# Fitting a nanobody to a streptococcal peptidase C26 domain

How does a protein grip a surface that combines greasy helices, charged side chains and the edge of a strand? Hydrocarbon needs cover from water, while polar groups need partners to replace the water they lose. That is the problem posed by our target, a peptidase C26 domain protein from Streptococcus. Every structure and binding effect here is computed and would need experimental confirmation.

The target: MRQNKPILAICRGVQLVNVAFGGTLNQEIEGHWQGLPFGTSHSIETVDGSVVSKLFGKESQVNSVHRQSIKDLAPNFRVTAVDPRDQTVEAIESIDEHRIIGLQWHPEFLVNEEDGNLELFEYLLNEL

The starting nanobody: QVQLQESGGGLVQAGGSLRLSCAASGGTDGLDLMGWFRQAPGKEREFVAASLKRYGSTYYADSVRGRFTISRDNAKNTVYLEMNSLKPEDTAVYYCAARRLDFDGDIIILLELFWGQGTQVTVSS

Computed backbone of the complex, before any changes:
């Protein structure tokens, strides 16, 4: 029952699920701390065919308030978005029976129409 | 189990206002994400607005931003959609939806999704 429920992991949550499945983290990265999570600070580039690309398009703007990032990705995940500036992993999704989507940013704080996060909350109120 | 009951629909002239209500009953713990969709004849169902209780945040489709306001009364397990400056294009059946969420810090487990039966809104020119 619990094992196959859809999961959305946000910010530290995506880091925790990566480690829980055998991945590792970069400690102390730069360029990903904007202070308060309101407004956006950098772009992401998404992988075609991913859930993230369907929701946010090929490129989108996101907020950033993290000092760690995914280093080695656990084998049951694939990268679905990166920051093109430094290749920091910004989104992942599971490739196995788990239904996990992980976002390194905080979409819940992006309420402006141009942030692309409306599609996420519409998605969460629809099918998964 | 959980039931969502919409009310407040009807016929209104362009430029008018309506307030829709969606009351949840039957085990409403964790219905953190609630919102509204609409479907006009011959069109796909489209998102209108959502309220996320945990962060007190609201989200609006571009077509309704500035005209519609979503709000909640948590004591009554009810979400409202206040619709102002209505246009003929707003004519649709309006559906309430709710998703039960379980938060474990920054990890969100998505539980049941519920739908109401809909309430008709007709805006005449």
């Amino acid at each position: 029952m619990r094992q196959n429920k859809p999961i959305l992991a946000i910010c530290r949550g995506v880091q925790l699920v990566n480690v829980a499945f055998g991945g590792t983290l970069n400690q102390e990265i730069e360029g990903h701390w904007q202070g308060l999570p309101f407004g956006t600070s950098h772009s992401i580039e998404t992988v075609d065919g991913s859930v993230v690309s369907k929701l946010f398009g090929k490129e989108s703007q996101v907020n950033s308030v993290h000092r760690q990032s995914i280093k080695d990705l656990a084998p049951n995940f694939r990268v679905t978005a990166v920051d093109p500036r430094d290749q920091t992993v910004e989104a992942i999704e599971s490739i196995d029976e788990h239904r996990i989507i992980g976002l390194q940013w905080h979409p819940e704080f992006l309420v402006n129409e141009e942030d692309g996060n409306l599609e996420l909350f519409e998605y969460l109120l629809n099918e998964l | 189990q959980v039931q969502l009951q919409e009310s407040g629909g009807g016929l209104v002239q362009a430029g008018g206002s309506l307030r829709l209500s969606c009351a949840a009953s039957g085990g409403t713990d964790g219905l953190d994400l609630m919102g509204w969709f609409r479907q006009a004849p011959g069109k796909e169902r489209e998102f209108v607005a959502a309220s996320l209780k945990r962060y007190g945040s609201t989200y609006y489709a571009d077509s309704v931003r500035g005209r519609f306001t979503i709000s909640r009364d948590n004591a009554k397990n009810t979400v409202y959609l206040e619709m102002n400056s209505l246009k003929p294009e707003d004519t649709a059946v309006y559906y309430c939806a709710a998703r039960r969420l379980d938060f474990d810090g920054d990890i969100i487990i998505l539980l049941e999704l519920f739908w109401g039966q809909g309430t008709q809104v007709t805006v005449s020119s």

Numbering runs sequentially along each chain, without an antibody scheme. Each candidate changes the best nanobody so far, which we call the parent.

## Candidate 1: S57G and D106E

The binder's S57, in CDR2, only grazes target E108. Its D106, in CDR3, pairs backbone to backbone with target I10. Together, the changes are a probable improvement in binding.

G57 has no steady contact. E106 keeps the pairing and adds a hydrogen bond to the backbone of target R12, while binder D62 no longer lies near the like-charged target E113. Glutamate's longer reach may help, but we cannot divide the credit. This candidate becomes the parent.

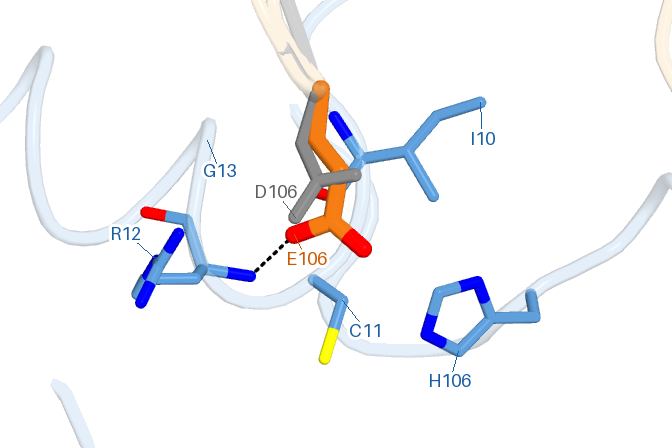
D106E beside target I10, R12 and G13, with the old side chain gray, the new one orange and the target's residues blue. Throughout, dashed lines are the polar contacts of just the one model drawn; the text counts only contacts that most of the models share.

## Candidate 2: A50L and L52W

In CDR2, A50 brushes target L125, and L52 brushes target E108 and F121. When both are enlarged, predicted binding is essentially unchanged.

L50 rests on target F121 and L125, and W52 on E108, F121 and L124. However, binder L33 loses target L125, and binder Y55 loses target F109. Gains and losses may cancel, and the parent stays.

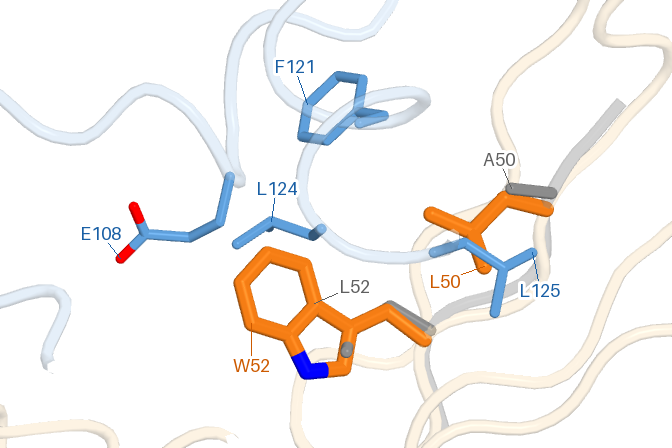
A50L and L52W with target E108, F121, L124 and L125.

## Candidate 3: A97I and I108V

In CDR3, A97 has only glancing contact with target L125. I108 pairs with the backbone of target L8 and lies against L8 and I10. When these changes are modeled, the complex is destabilized.

I97 now packs against L125, while V108 keeps L8 but loses I10. The shorter valine may cover the strand less well, or I97 may fit awkwardly. We keep neither.

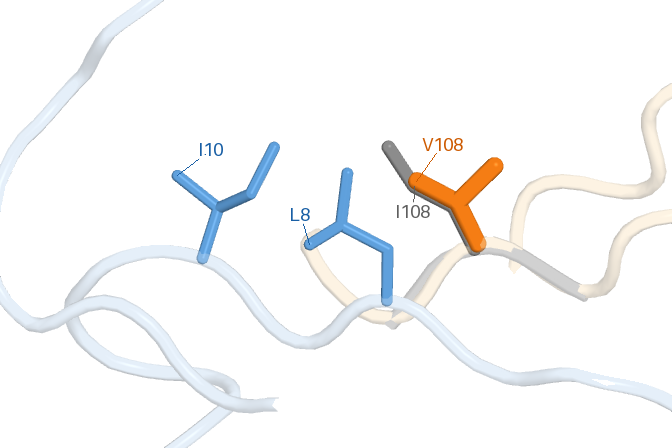
I108V with target L8 and I10.

## Candidate 4: Y59W

In CDR2, Y59 hydrogen-bonds to the backbone of target E108 and leans on V111 and F121. Our calculations indicate that tryptophan favors complex formation.

W59 lies against target E108, V111, L118 and F121, and its hydrogen bond goes to the backbone of target L110. Binder R65 gains a salt bridge with target E113, although binder D62 again approaches that acid. The broad indole probably covers more nonpolar surface while still offering a hydrogen-bond donor. This is our new parent, carrying S57G, D106E and Y59W.

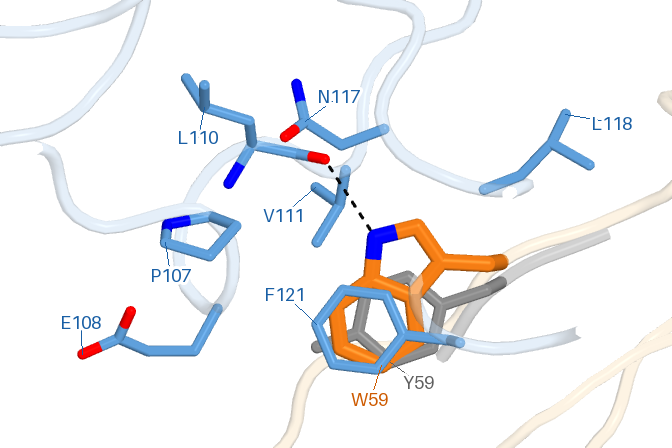
Y59W among target E108, L110, V111, L118 and F121.

## Candidate 5: G35K

G35, in CDR1, makes only faint contact with target L125. The nanobody carrying lysine here is predicted to bind far less well than the parent.

No reliable pose emerges, so we have no contacts to inspect. A long, charged side chain may find neither room nor a partner beside that leucine. We keep glycine.

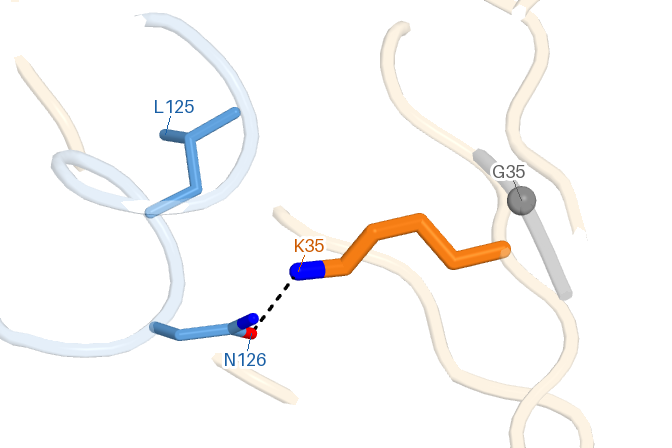
G35K near target L125 and N126.

## Candidate 6: R99V

R99, in CDR3, hydrogen-bonds to the backbones of target L124 and N126 and rests against L128. Predicted affinity for the valine variant drops sharply.

The complex cannot be placed with confidence. Arginine can donate hydrogen bonds to the exposed carbonyls at a helix end, and valine's side chain cannot, which may explain the loss. R99 stays.

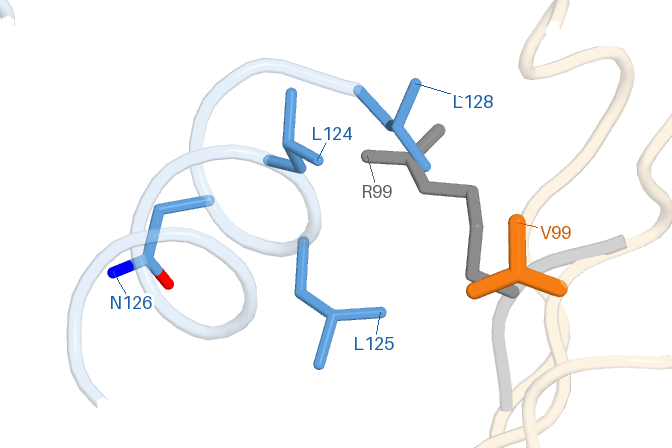
R99V with target L124, L125, N126 and L128.

## Candidate 7: W59D and R99K

The binder's W59 covers the patch around target V111, L118 and F121, while R99 holds the backbone at target L124 and N126. This pair of changes probably impairs binding severely.

D59 retains L118 and F121, but loses the other packing and the hydrogen bond, and sits near the target's negative E122. K99 stays positive yet only skims the helix end, without arginine's hydrogen bonds. Either change could be responsible, and both are dropped.

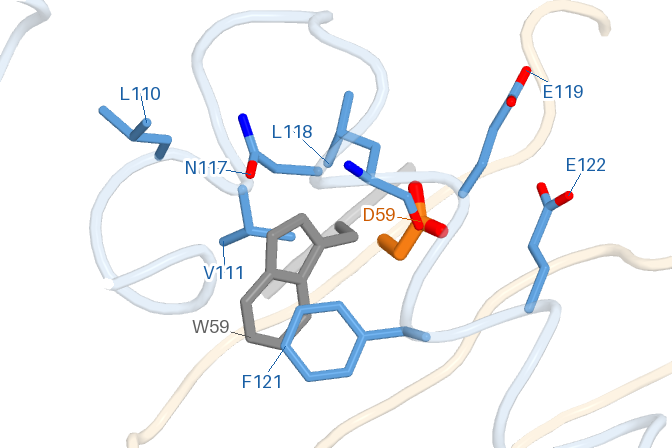
W59D near target V111, L118, F121 and E122.

## Candidate 8: L33Q and G35V

In CDR1, L33 nestles against target L124 and L125, and G35 just brushes L125. With both changes introduced, predicted binding is greatly weakened.

There is no trustworthy pose. Glutamine puts a polar amide against leucines, and valine adds bulk where there may be little space, but their effects cannot be separated. The parent stands.

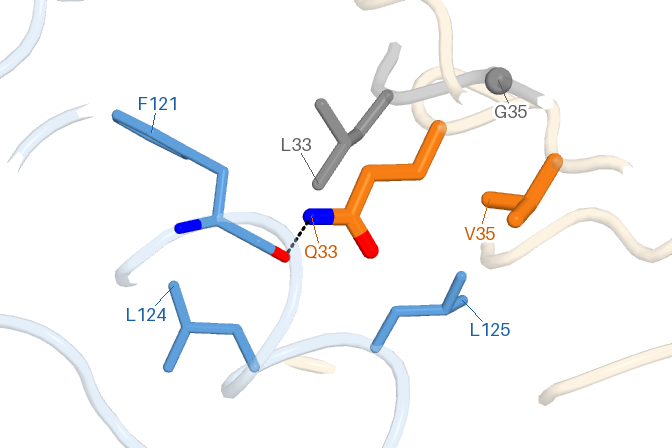
L33Q and G35V with target F121, L124 and L125.

## Candidate 9: I108A

In this parent, I108 meets target L8 through both backbone and side chain. With alanine modeled there, the complex is less stable.

The backbone hydrogen bond survives, but the packing on L8 disappears, and binder R99 loses target L128. Small rearrangements elsewhere do not compensate. Strand pairing seems to work best with a sizable nonpolar side chain alongside it, so I108 remains.

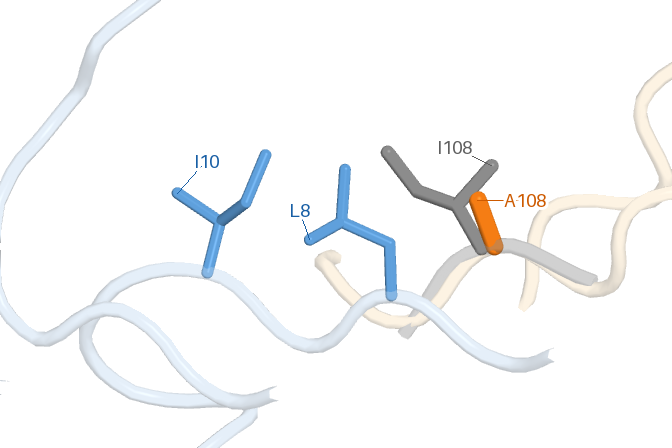
I108A beside target L8 and I10.

## Candidate 10: L110I

The binder's L110, in CDR3, pairs with the backbone of target P6 and tucks among P6, L124 and L128. Our calculations indicate that isoleucine disfavors complex formation.

I110 keeps all these partners, so the local contacts do not explain the result. Farther away, binder R65 loses its salt bridge to target E113, amid other shifts. Branching nearer the backbone might subtly alter the fit. We retain leucine.

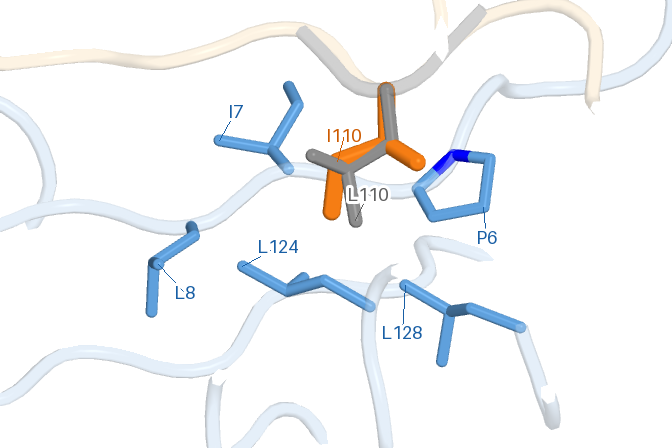
L110I among target P6, L8, L124 and L128.

## Candidate 11: R99L

We return to the binder's R99, with its hydrogen bonds to target L124 and N126 and its contact with L128. The leucine variant falls far behind the parent in predicted binding.

As with valine, no dependable pose appears. More hydrocarbon apparently cannot replace arginine's reach and hydrogen bonding, and we discard the change.

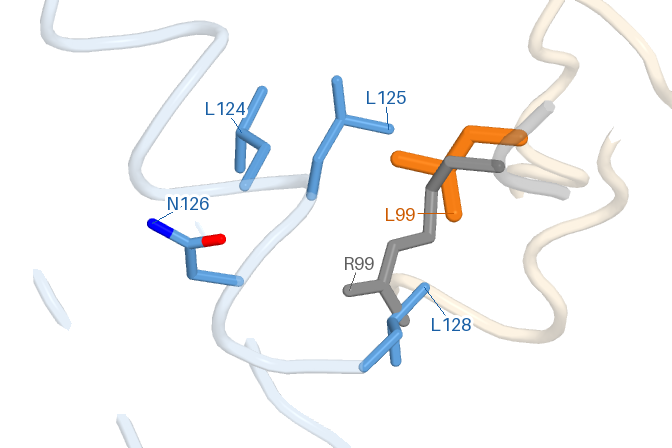
R99L with target L124, L125, N126 and L128.

## Candidate 12: L33A

The binder's L33 bridges target L124 and L125. Predicted affinity goes down steeply with alanine.

A33 reaches only L125. Binder Y55 also loses target F109, and binder W59 loses its packing on target E108. A new hydrogen bond from binder W115 to target E127 does not make up the difference. Leucine probably helps seat the nanobody on this helix, and it stays.

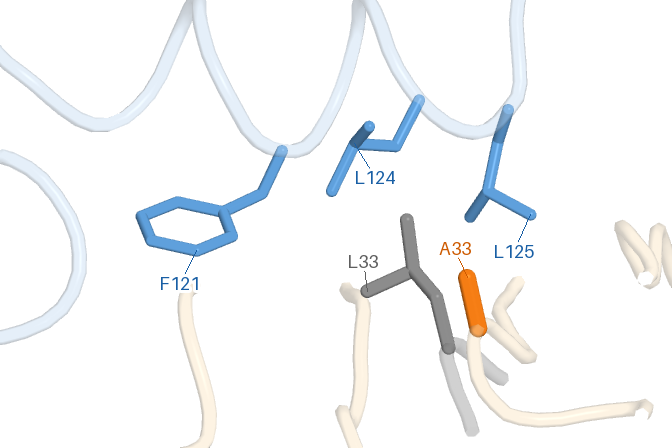
L33A near target F121, L124 and L125.

## Candidate 13: I108E and L110A

Both binder residues pair with the target's backbone, I108 lying against L8 and L110 against P6, L124 and L128. The combination is a probable major setback for binding.

The pose becomes uncertain. One change puts a charge against hydrocarbon, and the other removes most of a well-packed side chain. Both could contribute, and neither is kept.

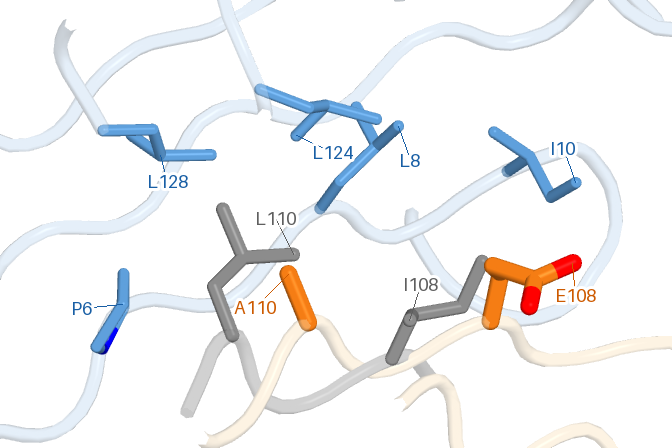
I108E and L110A with target P6, L8, I10, L124 and L128.

## Candidate 14: W59I

The binder's W59 spans target E108, V111, L118 and F121 and hydrogen-bonds to the backbone of target L110. When isoleucine replaces it, modeled binding is much weaker.

I59 holds only L118 and F121, with no hydrogen bond, and binder Y55 loses target F109. Being nonpolar seems insufficient here without a broad ring and a donor. Tryptophan stays.

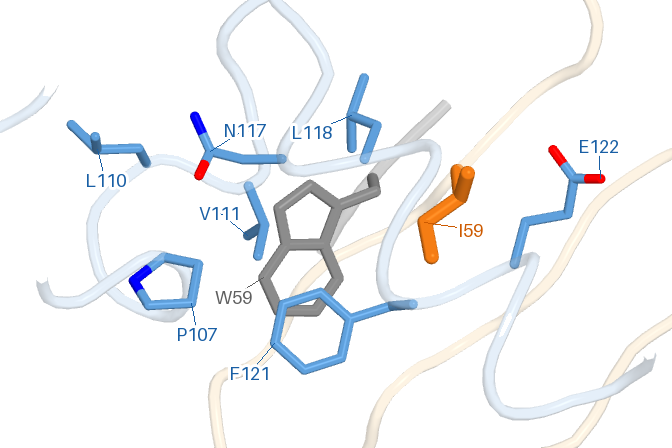
W59I among target L110, V111, L118 and F121.

## Candidate 15: L110T

The binder's L110 sits where target P6 meets L124 and L128. Modeling threonine there strongly destabilizes the complex.

No convincing pose is found. Threonine branches near the backbone like isoleucine, but is also shorter and polar, which probably suits this greasy corner even less. The parent is unchanged.

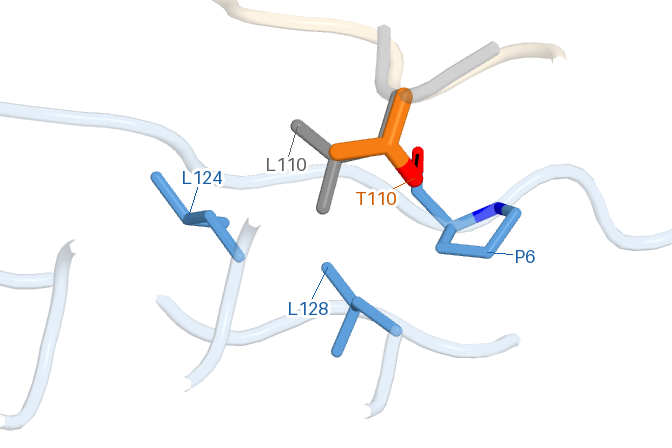
L110T with target P6, L124 and L128.

## What this target wants

The best design is candidate 4, with S57G, D106E and Y59W. Its modeled interface is confident, and it is predicted to bind far better than the starting nanobody.

Its sequence: QVQLQESGGGLVQAGGSLRLSCAASGGTDGLDLMGWFRQAPGKEREFVAASLKRYGGTWYADSVRGRFTISRDNAKNTVYLEMNSLKPEDTAVYYCAARRLDFDGEIIILLELFWGQGTQVTVSS

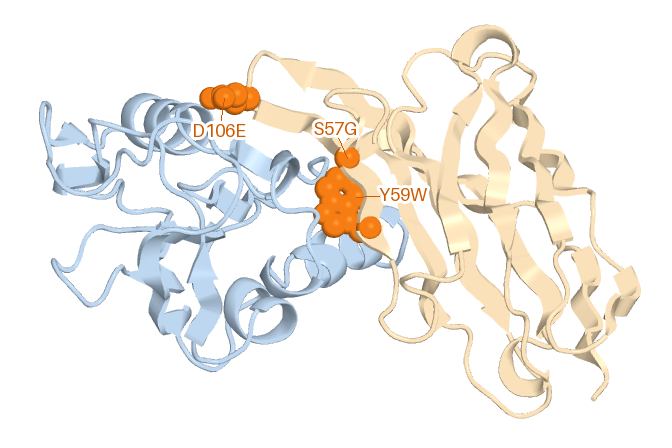
The whole complex, with the target pale blue, the binder pale orange and the side chains that differ from the start as orange spheres.

The predictions favor a CDR3 that pairs with the target's backbone at P6, L8 and I10, supported by isoleucine at binder position 108 and leucine at 110. Glutamate at 106 reaches the backbone of target R12, though its benefit is seen only together with G57.

Around the target's last helix, they favor leucine at binder position 33 for packing, arginine at 99 for backbone hydrogen bonds, and glycine left at 35. At 59, tryptophan does best, offering both a broad ring and a donor.

They argue against shrinking these anchors, swapping the arginine for hydrocarbon, or placing charged or polar groups against the target's leucines. Extra bulk at binder positions 50 and 52 brings no predicted gain, and even an isomer at 110 fares worse, which suggests that this surface wants the matching shape as well as the matching chemistry.